A glycine, with no side chain to cover the backbone, lay between a phenylalanine and a leucine on one strand of the target, a TonB C-terminal domain-containing protein from Flavobacterium. The binder facing it was an antibody Fv. Every structure and binding outcome described here came from computation, and none from experiment.

Target sequence: MKIIYTVLFCCVTLFVKAQETNQPTEIIESTYSLASLEEKPEFPGGISEFYKYIGQNFKAPKDKKFPGGRVIVSFVIEKDGSVTEVKILKDCGFGTAEEAKRVLLNCPKWKPATQKNVPVRCQFGLPIALAAN

Starting binder: VH: QVQLVESGGGLVQPGRSLRLSCAASGFKIDIFVMHWVRQVPGKGLEWVSGILQIPNRKVYADFVKGRFTIARDNAKNSLFLQMNSLRAEDTALYYCAKDPDFSYHFQYGIDVWGQGTTVTVSS VL: AIQMTQSPSSLSASVGDRVTITCRTSQTIKNDLNWYQQKPGKAPKLLIYDSKNLQSGVPSRFSGSGYGTDFTLTISSLQPEDFATYFCQQEKELPYAFGQGTKVEIK

Predicted complex (target, then binder):
């Protein structure tokens, strides 16, 4: 058995931080937080256009029993600007988590973040506050 | 610097109308959840109304439904509260407020408040 | 609508005291509870969001806890600048609601 897997969230270059003795280490790409970036990702037309896209495409529940609530998601903007890894941090039911995921996975590509002029993966958070019907 | 500045308060008779304004600076109002919150002198806070980003929905507390209208004007970067059919119990200090920029720190709450504008409804 | 009840309505304490304020809700709000501080003549200031997370710039003597219907704000060592009224607020669903407030007075 010669492969050791290490899962690590960190800044990524072509060089890998190893944690083991005398064992090869698989390179794991880091995902940057928005606050740690030199050059932040940009949605086409700017951040206002992103929130407009969400507002225009998100279909709120029509069920009159929907009590409202928050859907809070995180996602990754990849090195190529595509959106992946949509995770639901808070769910208010009624299909809202699935709808948030649908809208995000279908959004236009972003201009990716860079760190030291190299495209990097960036984590982004999106809160959606929904009123009762 | 992020700021909210309310105006338009004053003394009015019951049954009359007032329009409150909230000028925002340091951020674009069009992408944030915005709120009106009032405080009766010497008493607690009451949430009055909000305008959501997704969809662009307006929400009202039951005690103001049908009388108050929230609106925003993105070109003026301003929030408004049209208050019709005013009653004595609407007498309060009215705050404009906003939710935080969640994308940076994954935080929630109502993080920026204006100084408030006073509405007095009295004969 | 979700009812919010704070306890006590007011308290007097000395500098250095541990102060505890509770907030109870009429139905579960999970951790969707925020705490605000309001000094006389000033707007409310966010202290704690989602039950336990300190807002940036808030001193570490403030802490929050709770889940479901019972929540607590604690000031571990009361300072003169902590003389204020404290409000809890549910963020589970709109319309939002605030507790009636707890006034903290310095002896």
């Amino acid at each position: 058995m010669k492969i050791i897997y290490t899962v690590l969230f960190c800044c990524v270059t072509l060089f890998v931080k190893a944690q083991e003795t005398n064992q090869p280490t698989e390179i794991i790409e880091s995902t940057y937080s928005l606050a740690s970036l030199e050059e932040k990702p940009e949605f086409p037309g700017g951040i206002s256009e992103f929130y407009k896209y969400i507002g225009q495409n998100f279909k709120a529940p029509k069920d009159k029993k929907f009590p409202g609530g928050r859907v809070i998601v995180s996602f990754v903007i990849e090195k190529d600007g595509s959106v992946t890894e949509v995770k639901i941090l808070k769910d208010c039911g009624f299909g809202t988590a699935e709808e948030a995921k649908r809208v995000l996975l279908n959004c236009p590509k972003w201009k990716p973040a860079t760190q030291k002029n190299v495209p990097v993966r960036c984590q982004f958070g999106l809160p959606i506050a929904l009123a009762a019907n | 610097q992020v700021q909210l500045v309310e105006s338009g308060g004053g003394l009015v008779q019951p049954g009359r109308s007032l329009r409150l304004s909230c000028a925002a600076s340091g951020f674009k109002i069009d992408i944030f959840v915005m709120h009106w919150v009032r405080q009766v002198p010497g008493k607690g806070l009451e949430w009055v109304s909000g305008i959501l980003q997704i969809p662009n929905r307006k929400v009202y507390a039951d005690f103001v439904k049908g009388r108050f209208t929230i609106a925003r004007d993105n070109a003026k970067n301003s929030l408004f509260l049209q208050m019709n059919s005013l009653r004595a119990e609407d007498t309060a200090l009215y705050y404009c407020a906003k939710d935080p920029d969640f994308s940076y720190h994954f935080q929630y709450g109502i993080d920026v408040w204006g100084q408030g504008t006073t509405v007095t409804v009295s004969s | 609508a979700i009812q919010m009840t704070q306890s006590p309505s007011s308290l007097s304490a000395s500098v250095g005291d541990r102060v505890t304020i509770t907030c109870r809700t009429s139905q579960t709000i999970k951790n969707d509870l925020n705490w605000y501080q309001q000094k006389p003549g000033k707007a409310p200031k966010l202290l704690i969001y989602d039950s336990k997370n300190l807002q940036s710039g808030v001193p570490s003597r403030f802490s929050g806890s709770g889940y479901g219907t019972d929540f607590t704000l604690t000031i571990s060592s009361l300072q003169p600048e902590d003389f204020a009224t404290y409000f809890c607020q549910q963020e589970k669903e709109l319309p939002y609601a605030f507790g009636q407030g707890t006034k903290v007075e310095i002896k």

H: and L: mark the heavy and light chains, each numbered sequentially, and unprefixed residues belong to the target. The glycine was Gly125, and the CDR-H3 loop lay over it and the neighbouring strands. CDR-H1 and CDR-H2 met the helix carrying Tyr51, while light-chain acids paired with Arg70 and Lys90. The starting design was the first running best.

## Mutant 1

Introduced into this binder, H:Ile31Leu, H:Ser103His and L:Asn31His were a predicted setback for binding. The binder shifted, and H:His103 added a hydrogen bond to Tyr51. However, the CDR-H1 leucine lost the isoleucine's contact with Ile47, and the CDR-L1 histidine found no lasting partner. A new hydrogen bond evidently did not guarantee a better interface.

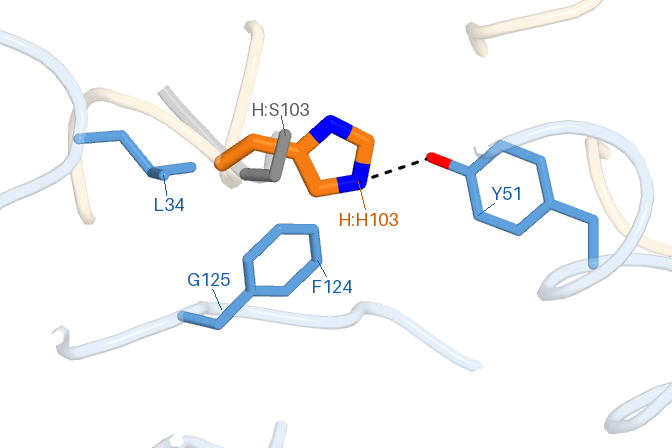
H:Ser103His is shown near Tyr51 and Phe124, with the old side chain gray, the new one orange and the target's residues blue. Only one of the repeated predictions is pictured each time, with dashes for its possible hydrogen bonds; the text counts only contacts that most of the models share.

## Mutant 2

Should the binder carry H:Tyr104Glu and L:Leu94Thr, the prediction ran, its affinity would rise. In CDR-H3, the tyrosine had rested against Leu34, Ala35 and Lys40. Glutamate kept Leu34 and formed a salt bridge with Lys40, plausibly a better use of that positive charge. L:Thr94 gave up only marginal contacts. Elsewhere, hydrogen bonds to the backbone of Ala129 and Asp91 appeared, while the L:Asp50 bridge to Lys90 lapsed. Both changes were carried forward.

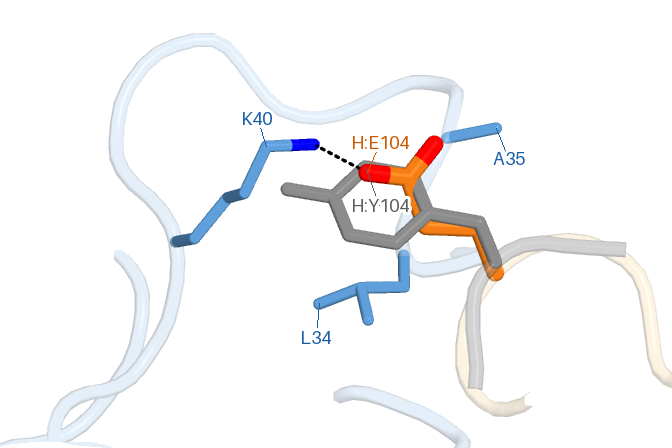
H:Tyr104Glu is shown with Leu34, Ala35 and Lys40.

## Mutant 3

With H:Asp101Leu, H:Phe102Leu and H:Tyr108Ile, the binder's modelled hold on the target loosened. H:Phe102 had covered Ile72 and the stretch from Gly125 to Pro127. In a shifted pose, its replacement met Phe75, Phe124 and Leu126, H:Leu101 leaned on Tyr51, and position 108 lost Pro127. Aliphatic side chains may have matched this surface less well than the broad aromatic rings.

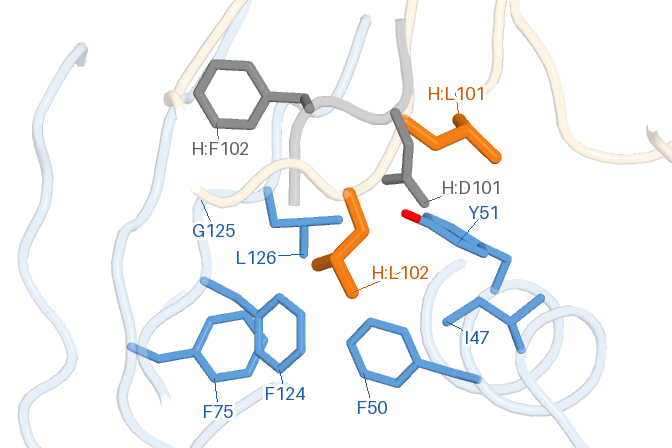
H:Phe102Leu and H:Asp101Leu are shown near Tyr51, Phe75, Phe124 and Leu126, with the old binder laid onto the new pose.

## Mutant 4

The mutant with H:Phe106Val and L:Lys92Tyr had a predicted affinity far below the running best. The CDR-H3 phenylalanine had spanned Ser74, Leu89, Gln123, Phe124 and Gly125, whereas valine reached only Gly125. The binder moved and lost its Lys40 salt bridge. Since light-chain position 92 only grazed the target before and after, the missing ring was the likelier cause.

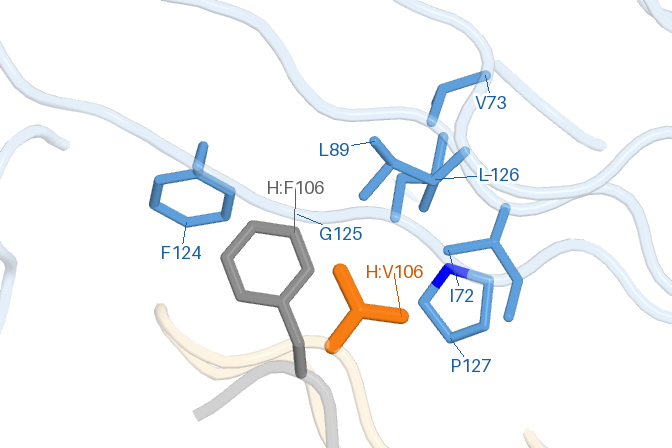
H:Phe106Val is shown with Leu89, Phe124 and Gly125.

## Mutant 5

The takeaway for H:Gln53Pro and H:Ile54Val was that predicted binding improved. Both CDR-H2 residues stayed against Tyr51. Valine kept the target's Ile54 and Ile128 and the backbone hydrogen bond with Ala129, but released Leu126 and Pro127, while H:Pro55 gained Leu130. Proline restricts backbone motion and may have settled the loop, though the contacts alone did not explain the gain. This pair joined the running best.

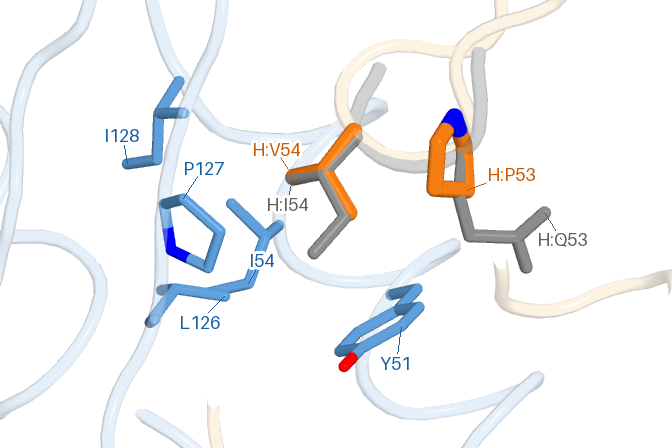
H:Ile54Val and H:Gln53Pro are shown with the target's Tyr51, Ile54 and Ile128.

## Mutant 6

Introduced together, H:Ile31Thr and H:Asp101Gly were a severe setback for predicted binding. H:Ile31 had lain against Ile47, Ser48 and Tyr51, while H:Asp101 only brushed Tyr51. The mutant could not be placed reliably, so there were no new contacts to read. Glycine might have made CDR-H3 too flexible, but the two changes were not separated.

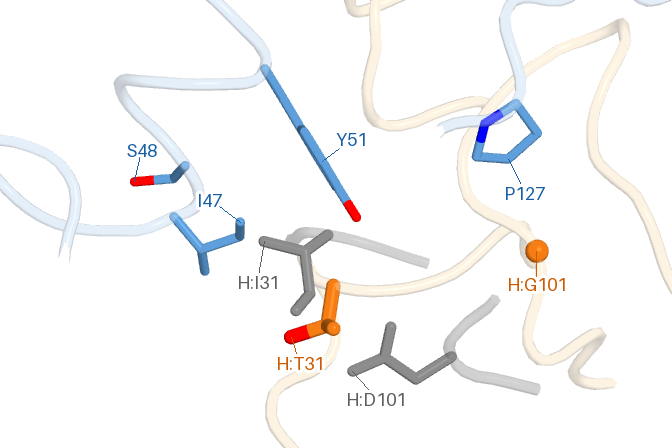
H:Ile31Thr and H:Asp101Gly are shown near Ile47, Ser48 and Tyr51, with the mutant laid onto the earlier design's pose.

## Mutant 7

Were the binder to carry H:Ser103Gly, H:Phe106Val and L:Glu93Thr, its affinity was expected to fall steeply. In a new orientation, H:Gly103 bonded backbone to backbone with Gly125, and L:Thr93 bonded to the Pro67 backbone. H:Val106, though, slid toward Ile72 and Pro127, abandoning Ser74, Leu89, Gln123 and Phe124. CDR-H2 also lost its hydrogen bonds to Ala129. The new polar contacts apparently could not pay for these losses.

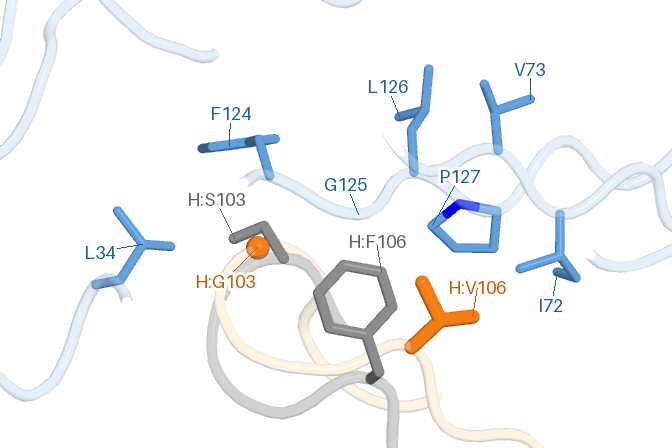
H:Phe106Val and H:Ser103Gly are shown with Ile72, Phe124, Gly125 and Pro127.

## Mutant 8

With H:Leu52Met and H:Phe102Tyr, the computed hold on the target loosened greatly. Methionine sat closer against Ala129, but neighbouring CDR-H2 residues lost Ile128 and Leu130. Tyrosine kept Ile72 and Pro127 while leaving Gly125 and Leu126. Its hydroxyl, which is costly to bury without a partner, may have suited this nonpolar patch poorly, although the methionine could also have been responsible.

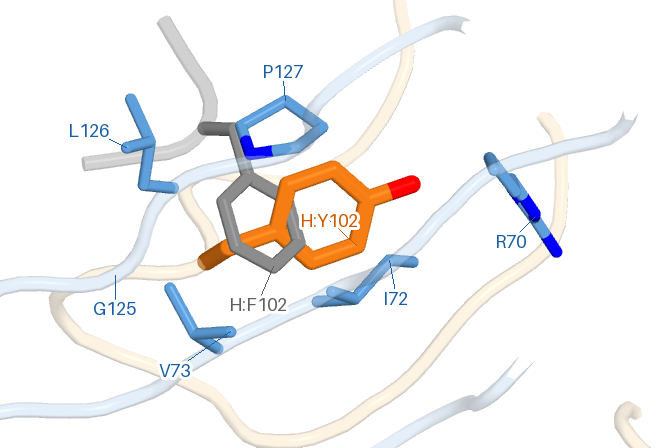
H:Phe102Tyr is shown with Ile72, Gly125, Leu126 and Pro127.

## Mutant 9

For H:Pro55Arg with H:Phe106Val, modelled affinity decreased sharply relative to the running best. Arginine gave up proline's contact with Leu130 and merely skimmed Phe58 and its neighbours, including the like-charged Lys59. Valine touched just Ile72 and Gly125. The binder shifted, drawing H:Val54 off the helix, and either change could have contributed.

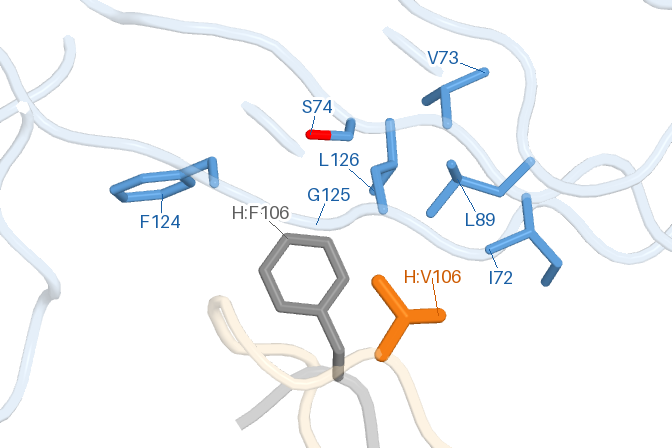
H:Phe106Val is shown with Ile72, Ser74, Leu89 and Gly125.

## Mutant 10

The takeaway for H:Asp30His, H:Ser103Tyr and L:Asp32Tyr was that predicted binding deteriorated badly. No trustworthy pose emerged. L:Asp32 had formed salt bridges with Arg70 and Lys90, which a neutral tyrosine cannot do. A large ring in place of H:Ser103 might also have crowded Phe124. H:Asp30 had been only marginally near Ser48.

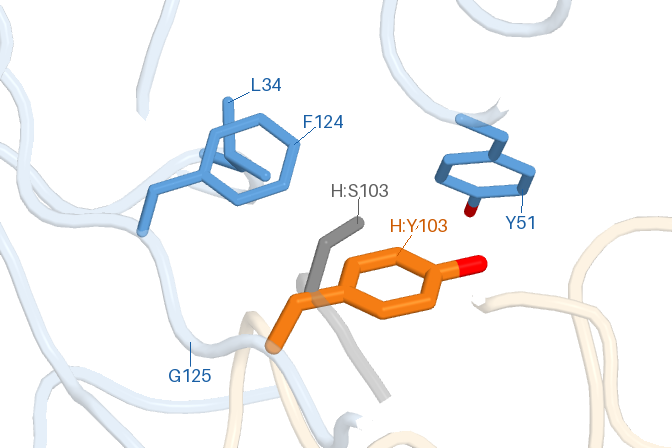
H:Ser103Tyr is shown with Leu34, Tyr51, Phe124 and Gly125.

## Mutant 11

Brought into the running best, H:Pro55Phe and H:Phe106Val were a major predicted setback. The new CDR-H2 ring traded Leu130 for Gly55 and Ile128, and that loop's hydrogen bonds to Ala129 disappeared. H:Val106 retained only Leu89. Valine here had now accompanied large losses with several different partners, which pointed to it as the shared weakness.

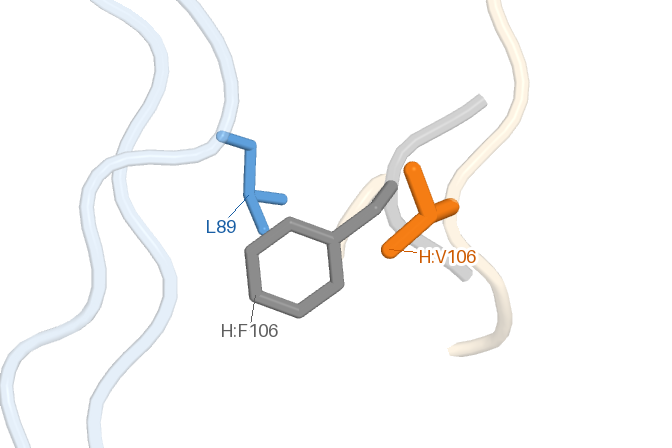
H:Phe106Val is shown with Leu89, with the old binder laid onto the new pose.

## Mutant 12

If the binder carried H:Asp30Ser and H:Phe106Thr, its affinity was predicted to plunge. The complex could not be modelled with confidence. The aspartate had contributed little direct contact, so suspicion fell on the threonine. Similar to valine in shape but more polar, it was probably too short to reach from Leu89 to Phe124.

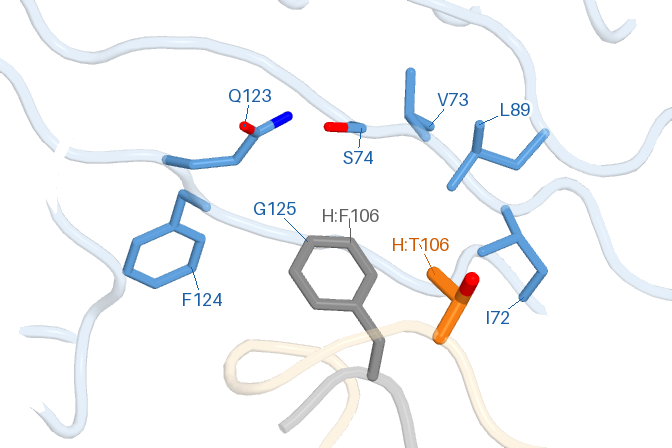
H:Phe106Thr is shown with Ser74, Leu89, Gln123, Phe124 and Gly125.

## Mutant 13

With H:Ile31Thr, H:Pro55Met and L:Glu93Thr, the predicted hold on the target tightened. Methionine kept Leu130 and added Phe58 and Ile128, suggesting that a flexible nonpolar chain fitted between helix and strand. H:Thr31 retained only Ile47, and L:Thr93 stayed peripheral. H:Ser103 and H:Glu104 gained hydrogen bonds to the backbone of Gly125 and Ala35, respectively, though H:Val54 lost its bond with Ala129.

All three changes were kept. Both threonines had appeared in poorly scoring mutants, so those losses more likely came from their companions.

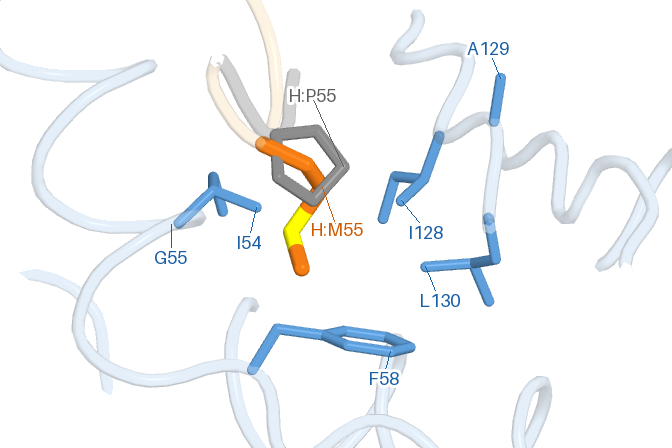
H:Pro55Met is shown with Phe58, Ile128 and Leu130.

## Mutant 14

The mutant carrying H:Phe102Gly and L:Lys92Ser had a computed affinity far lower than the running best. The ring had covered Ile72, Leu89, Gly125 and Pro127, and glycine left only glancing contact. L:Ser92 made a backbone hydrogen bond with Gly69, but the binder shifted and CDR-H2 came away from Tyr51. Losing the ring's buried surface was the most plausible explanation.

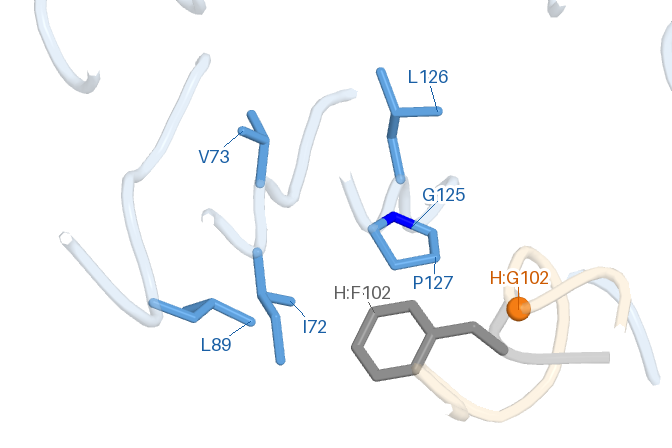
H:Phe102Gly is shown with Ile72, Leu89, Gly125 and Pro127.

## Mutant 15

For H:Ser103Thr, H:Phe106Glu and L:Lys92Gln, the takeaway was a steep deterioration in predicted binding. Threonine stayed against Phe124 but lost serine's hydrogen bond to Gly125, and L:Gln92 remained at the fringe. Glutamate made no persistent contact, probably because the uncharged patch beneath it offered nothing to repay the cost of shedding water.

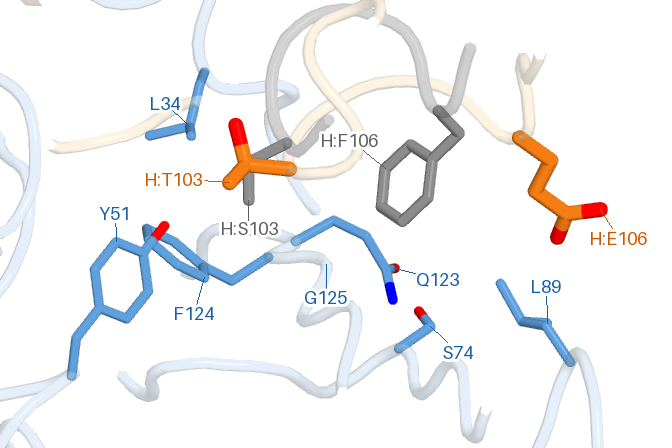
H:Ser103Thr and H:Phe106Glu are shown with Leu89, Gln123, Phe124 and Gly125.

## What the predictions favored

The best design was mutant 13, which also carried the changes from mutants 2 and 5. Its predicted binding was far better than the start's, and its interface was modelled with confidence.

Final binder: VH: QVQLVESGGGLVQPGRSLRLSCAASGFKIDTFVMHWVRQVPGKGLEWVSGILPVMNRKVYADFVKGRFTIARDNAKNSLFLQMNSLRAEDTALYYCAKDPDFSEHFQYGIDVWGQGTTVTVSS VL: AIQMTQSPSSLSASVGDRVTITCRTSQTIKNDLNWYQQKPGKAPKLLIYDSKNLQSGVPSRFSGSGYGTDFTLTISSLQPEDFATYFCQQEKTTPYAFGQGTKVEIK

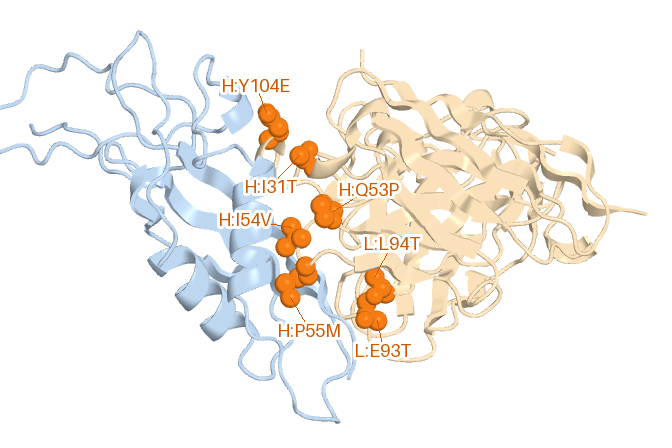
The whole final complex is shown with the target pale blue, the binder pale orange and side chains that differ from the start as orange spheres.

Because changes always came in groups, each positional preference was an inference. Above all, the predictions favored phenylalanines at H:102 and H:106, covering the strands around Gly125, where the absent side chain probably left room for flat rings. Between them, a small serine at H:103 could hydrogen-bond to the target's backbone. In CDR-H2, they favored nonpolar proline, valine and methionine at H:53 to H:55, facing Tyr51, Ile54, Phe58, Ile128 and Leu130.

Around this core, the favored design answered positive charges with acids: H:Glu104 for Lys40, and the original L:Asp32, L:Asp50 and L:Glu91 for Arg70 and Lys90. The predictions argued against shrinking either phenylalanine or making it more polar, against bulk at H:103, and against giving up nonpolar coverage for a stray hydrogen bond.